Editing a nanobody against the FKBP-type domain of trigger factor

The nanobody covered a surface of strands, short helical turns and loops on the FKBP-type PPIase domain of Thermus thermophilus trigger factor, where hydrophobic and charged side chains lay side by side. All structures and binding effects described here were computed, and none was measured in a laboratory.

Target sequence: KDHLFVRTEEGAEFPIDLAKALPHVREALLGKKAGDVVMVPVLNDKGEKVREVRTEVLEVKTLKLP

Starting nanobody: EVQLQASGGGFVQPGGSLRLSCAASGYTSSTITVGWFRQAPGKEREFVSAITSRRGGNTYYADSVKGRFTISRDNSKNTVYLQMNSLRAEDTATYYCAPELSGRGSSSIGEYAYWGQGTQVTVSS

Backbone model:
């Protein structure tokens, strides 16, 4: 399971567990590495893309489940 | 495991009050914008309230809850609260909290990064 720490364009820093992410967020971030800048789509209530959020990947942790 | 977790739901009579908590573990919630959403049976998940971090801590509310609900942040406890007063039957729902990608305090569900488990609020006489 991939766990990404990100910084968004407004400076917020938080972890995203890709297993819990909304599908469009997970699709954008899957396979990304620390240092990558990803334009993550944001959707309206009808599922239509209305803009993108510049998101920097600060750290990637792949958790091994026992 | 790092996540936002909603808690504090319960049964309450109309006119009553409850305080929900959205706690962060493993990171500082003071740097993120937190939004509350709710979902009643048979309805789509809808925006309730948001509190920003970096833009002076602005607060936002859906029209249906203005004047009754208050969102706040306690940085010493790494927790965002939703104080719900004057509760009505139509406030019955599962309540969820989540971080917002851009930090704008948006009412749009698609601007939030993930959803965890919710907490049930039931308002019934």
């Amino acid at each position: 399971k991939d766990h990404l720490f990100v910084r968004t364009e407004e400076g917020a820093e938080f972890p995203i567990d890709l297993a819990k992410a909304l599908p469009h967020v997970r699709e954008a971030l899957l396979g990304k590495k620390a240092g990558d800048v990803v334009m993550v789509p944001v959707l309206n209530d009808k599922g239509e893309k209305v803009r993108e959020v510049r998101t920097e990947v600060l750290e990637v942790k792949t958790l091994k489940l026992p | 495991e790092v996540q936002l977790q909603a808690s504090g739901g319960g049964f309450v009579q109309p006119g009553g009050s409850l305080r929900l908590s959205c706690a962060a573990s493993g990171y500082t919630s003071s740097t993120i914008t937190v939004g509350w959403f709710r979902q009643a049976p048979g309805k789509e998940r809808e925006f309730v309230s948001a509190i920003t971090s970096r833009r002076g801590g602005n607060t936002y509310y859906a029209d249906s809850v203005k004047g009754r609900f208050t969102i706040s942040r306690d940085n010493s406890k790494n927790t965002v609260y939703l104080q719900m007063n004057s509760l009505r039957a139509e406030d019955t729902a599962t309540y969820y909290c989540a971080p917002e990608l851009s930090g704008r305090g948006s009412s749009s569900i698609g601007e939030y990064a993930y959803w965890g488990q919710g907490t049930q609020v039931t308002v019934s006489s």

Numbering runs sequentially along each chain, not by an antibody scheme. Every edit was to the nanobody, and each mutant was compared with the baseline, the best design up to that point.

The first mutant was R54→S, at a CDR2 arginine with no lasting target contact. According to the prediction, it bound about as well as the baseline, which was retained. Serine made no contact either, so there was probably little to gain or lose.

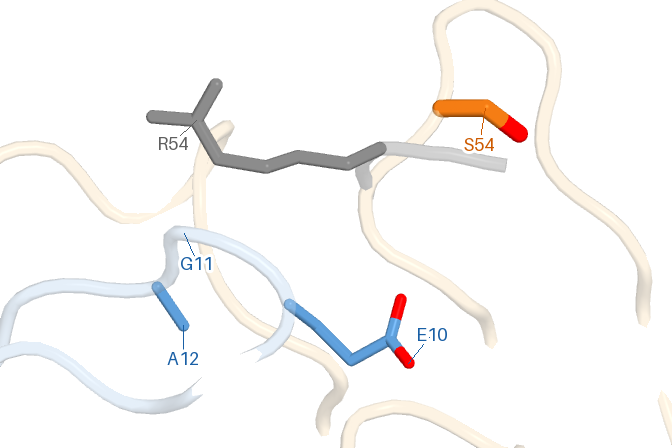
R54→S near target E10, G11 and A12, with the old side chain gray, the new one orange and target residues blue. Throughout, dashed lines are the polar contacts of just the one model drawn; the discussion ignores those that don't recur across predictions.

G110→L changed a CDR3 glycine whose backbone hydrogen-bonded to the target's H24 and L43. The binding prediction weakened, and the baseline stood. The mutant could not be placed reliably, perhaps because a side chain obstructed the close approach those bonds required.

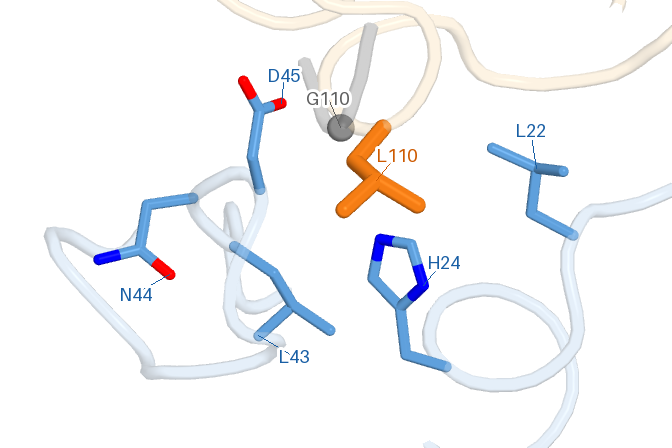
G110→L with target L22, H24 and L43.

Y112→L replaced a CDR3 tyrosine that only grazed the target's L22 and V25. The target was expected to be bound less well, so tyrosine stayed. No dependable binding mode emerged. Such light contacts hardly explained the loss, though the ring may have supported the loop's shape.

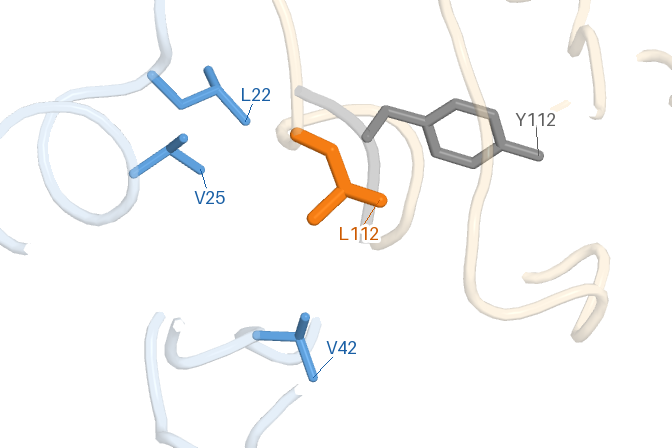
Y112→L, overlaid on the earlier design's pose, with target L22, V25 and V42.

G103→S + S107→L + S108→Y + E111→G altered CDR3. G103 had brushed the target's E10, S107 had no steady partner, and S108 had skimmed target L43, N44 and D45. E111 had rested on target V42 and formed a salt bridge with R51.

Predicted affinity came out ahead, and this mutant became the baseline. S103 now lay against target E10, Y108 against N44, and the unedited L101 reached V40. L107 stayed free, while G111 made only faint contact. The added packing may have outweighed the lost salt bridge, but no single edit could be credited.

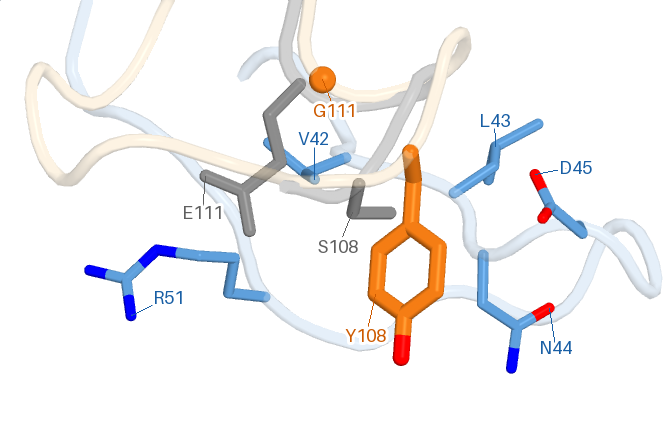
S108→Y and E111→G with target V42, N44 and R51.

G110→N put a polar side chain on the glycine bonded to target H24 and L43. The prediction was for poorer binding, and the edit was dropped. Its placement was uncertain, as with leucine, suggesting that the position needed glycine's small size or backbone freedom.

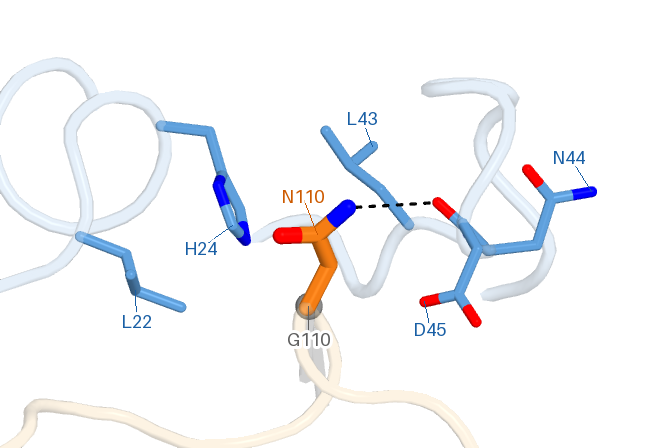
G110→N with target H24, L43 and N44.

In L101→F + S102→G + Y108→T + G111→L, the old L101 had nestled among the target's V40, V42 and V53, and Y108 against N44. S102 had lightly met target E10, R51 and V53, and G111 had grazed V42 and L43. Computed binding weakened greatly, leaving the baseline in place. Without a trustworthy structure, crowding at the valines was only one possible cause.

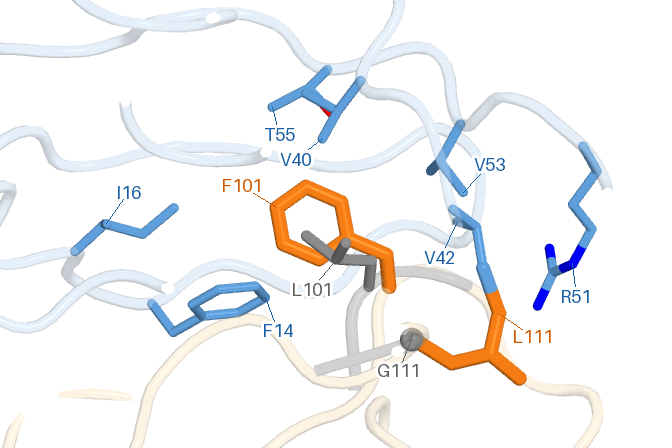
L101→F and G111→L with target V40, V42 and V53.

E100→G removed a CDR3 glutamate that had scarcely reached the target's F14. The target was predicted to be bound far better, making this the new baseline. Glycine itself added no contact, and the nanobody's V2 left target P15, but S102 and S103 now hydrogen-bonded to target E10. Extra flexibility probably let the loop settle, and shedding a negative charge may also have helped.

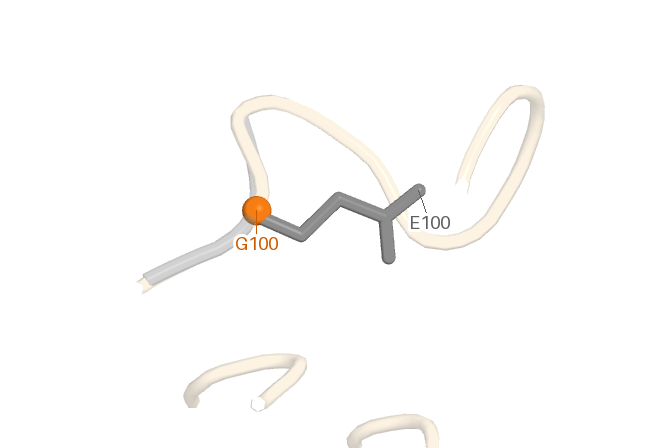
E100→G, with no target residue close enough to be drawn.

Y27→V + L101→Q + R104→K + G110→Q spanned CDR1 and CDR3. On the target, Y27 had covered F5, F14 and P15, L101 had met V40 and V42, R104 had lain along the like-charged R51, and G110 had bonded to H24 and L43. Modelled affinity fell far behind, and the edits were discarded. No clear complex was found. Losing G110 had been harmful alone, so the other edits could not be judged.

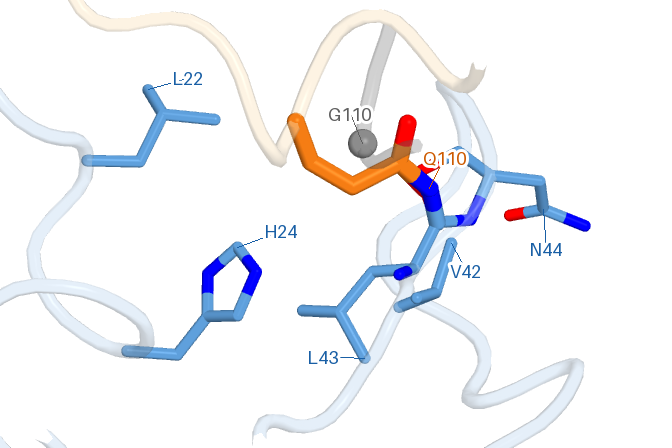
G110→Q with target H24, V42 and L43.

P99→L + L101→V + Y108→F + Y114→R changed CDR3 residues that had touched, respectively, the target's F14, V40 and V42, N44 and V50, and K20. The prediction showed much weaker binding, so the baseline held.

L99 kept target F14, but V101 shifted to V53, F108 retained only N44, and R114 moved to F14 and P15. Elsewhere, nanobody Q3 lost target D17 and Y27 lost F5. Some new contacts formed, but apparently did not make up for the looser hydrophobic fit.

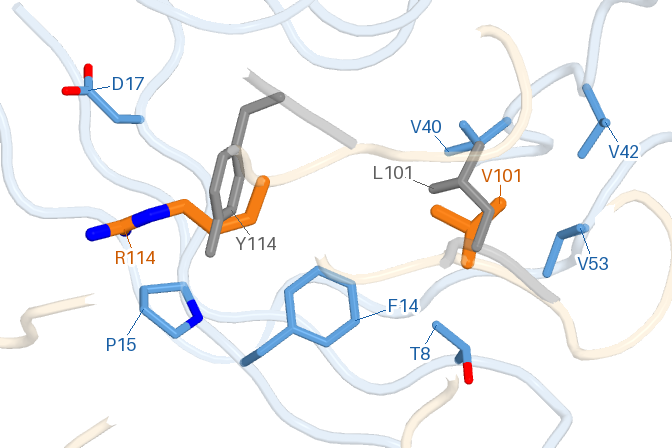
L101→V and Y114→R with target F14, P15, V40, V42 and V53.

Before S103→N + R104→D + Y112→P + A113→I, S103 had hydrogen-bonded to the target's E10, R104 had leaned on R51, and Y112 had brushed L22 and V25. A113 had fitted against target F14 and I16 while bonding to the L22 backbone. The binding prediction dropped sharply, and nothing was kept. The mutant's position was unresolved. Aspartate might have complemented target R51, but proline or the bulkier isoleucine could have distorted the loop.

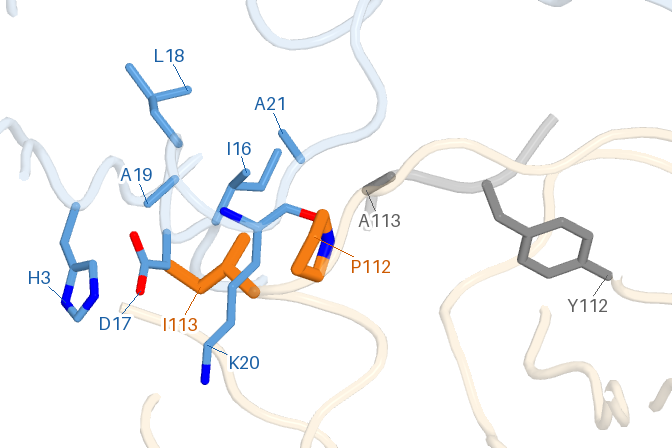
A113→I and Y112→P, overlaid on the earlier design's pose, with target I16, K20 and A21.

S53→N edited a CDR2 serine at the fringe of the target's E10. Binding was expected to be worse, and serine remained. Asparagine found no steady partner, while nanobody I32 gained target A12 and Y27 lost F5. A small shift of CDR1 may have been responsible.

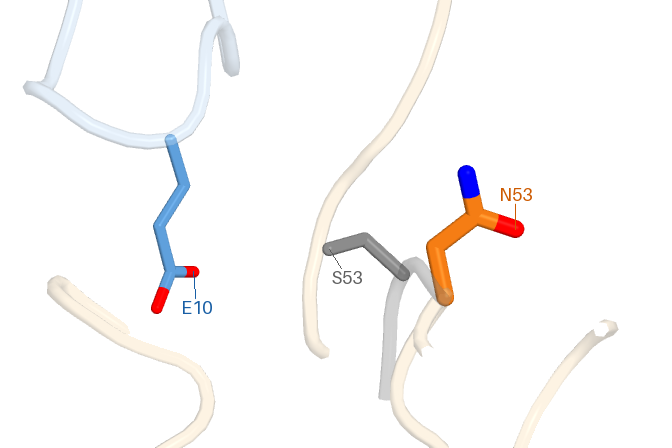
S53→N with target E10.

T28→S + S29→L + S106→L + I109→F involved lightly engaged positions in CDR1 and CDR3. T28 had grazed the target's E13 and I109 its L22 and D45, while neither serine had a lasting contact. Computed affinity came out ahead, and all these edits entered the baseline.

F109 settled against target L22, S28 still skimmed E13, and both leucines remained free. Nanobody V2 regained target P15 and T31 bonded to the E13 backbone, although contacts with target K20 and a hydrogen bond to D17 disappeared. An aromatic ring against leucine was a plausible benefit, but it was not tested alone.

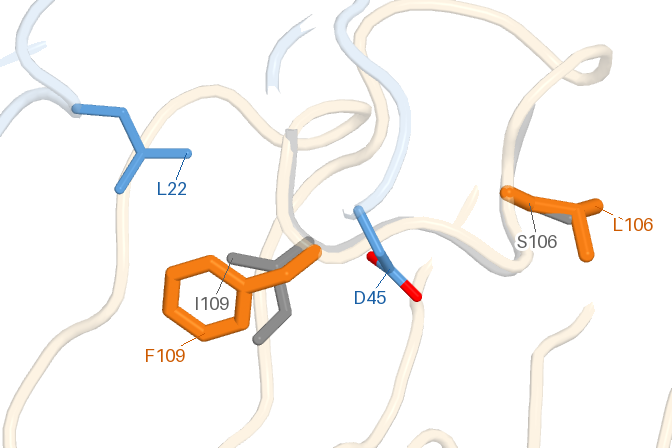
I109→F and S106→L with target L22 and D45.

In R55→W + L101→Y + F109→W + Y112→F, only R55 had lacked a target partner. L101 had met the target's V40 and V42, F109 its L22, and Y112, faintly, L22 and V25. According to the prediction, binding was far worse, and the baseline stayed. No convincing arrangement emerged, possibly because the larger rings overfilled the interface.

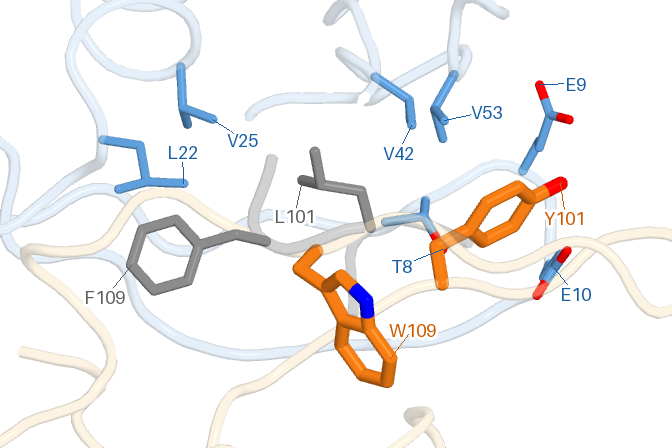
L101→Y and F109→W, overlaid on the earlier design's pose, with target L22, V42 and V53.

S103→G + G105→R + Y108→W + F109→Y changed the serine bonded to target E10, a glycine skimming V42, and the rings lying on N44 and V50 and on L22. Predicted binding weakened greatly, so the mutant was set aside.

W108 spread onto target V42 and D45, Y109 kept L22, and nanobody R54 gained a salt bridge to target E10. However, G103 lost its hold on target E10, R105 approached the positive R51, and nanobody P99 and T31 lost target F14 and E13. Broader contact apparently could not offset these changes.

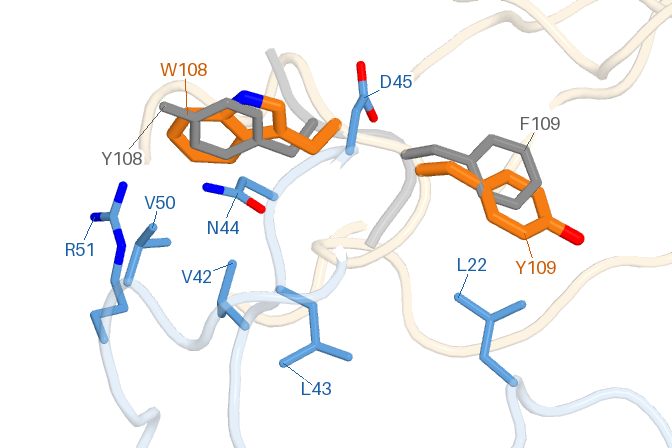
Y108→W and F109→Y with target L22, V42, N44, D45 and V50.

For S28→I + I32→Y + G105→P + Y112→S, the main existing contact was I32 against the target's F14. S28 had only brushed target E13, G105 V42, and Y112 L22 and V25. The target was expected to be bound far less well, and the baseline continued. The complex was too uncertain to interpret, though losing Y112 had already hurt on its own.

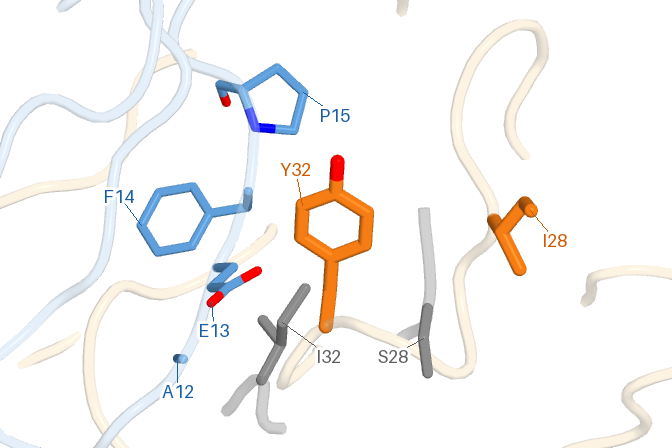
I32→Y and S28→I with target E13, F14 and P15.

P99→R + L101→M + Y108→W + A113→Y enlarged residues that had contacted, respectively, the target's F14, V40 and V42, N44 and V50, and F14, I16 and L22. Modelled affinity came out far behind, and the edits were not adopted.

R99 added a hydrogen bond to target P15, and Y113 one to T55. W108 reached target V42, while M101 traded it for V53. Meanwhile, nanobody Y27, T31 and S102 lost target F5, E13 and E10, respectively. The extra bulk probably displaced these established contacts.

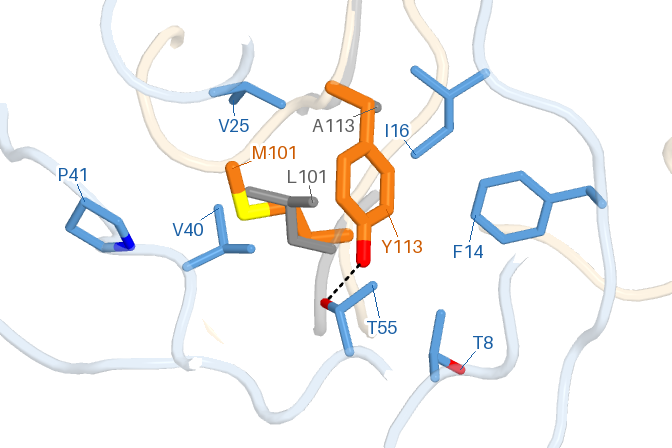
A113→Y and L101→M with target F14, I16, V40 and T55.

Y27→G removed the CDR1 ring covering the target's F5, F14 and P15. The prediction was for much poorer binding, so tyrosine was kept. Glycine made no lasting contact, and this isolated edit suggested that covering the aromatic patch mattered greatly.

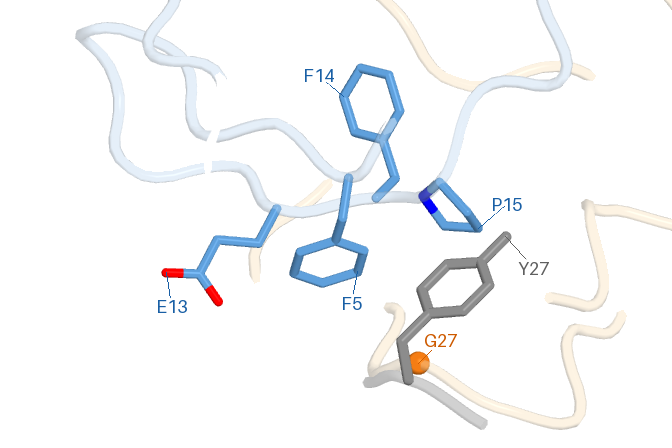
Y27→G with target F5, F14 and P15.

The best design overall carried T28→S + S29→L + E100→G + G103→S + S106→L + S107→L + S108→Y + I109→F + E111→G. It was predicted to bind far better than the starting nanobody, with a confidently modelled interface.

Final nanobody: EVQLQASGGGFVQPGGSLRLSCAASGYSLSTITVGWFRQAPGKEREFVSAITSRRGGNTYYADSVKGRFTISRDNSKNTVYLQMNSLRAEDTATYYCAPGLSSRGLLYFGGYAYWGQGTQVTVSS

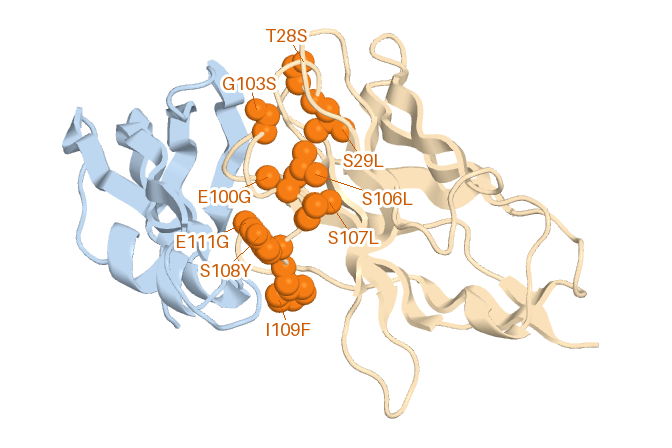
The final complex, with the target pale blue, the nanobody pale orange and side chains that differ from the start as orange spheres.

The predictions favored a binder with an aromatic residue at 27 over the target's F5, F14 and P15, glycine at 110 for backbone bonds to target H24 and L43, and tyrosine at 112. They also favored glycine over glutamate at 100, which accompanied hydrogen bonds from binder S102 and S103 to target E10. Less certainly, since the evidence came from combined edits, they favored compact nonpolar residues at 32, 99 and 113 around target F14, leucine at 101 against V40 and V42, and rings at 108 and 109 against N44, V50 and L22. They argued against adding a side chain at 110, removing the ring at 27 or 112, placing asparagine at 53, and enlarging several interface residues at once, even when that created new contacts.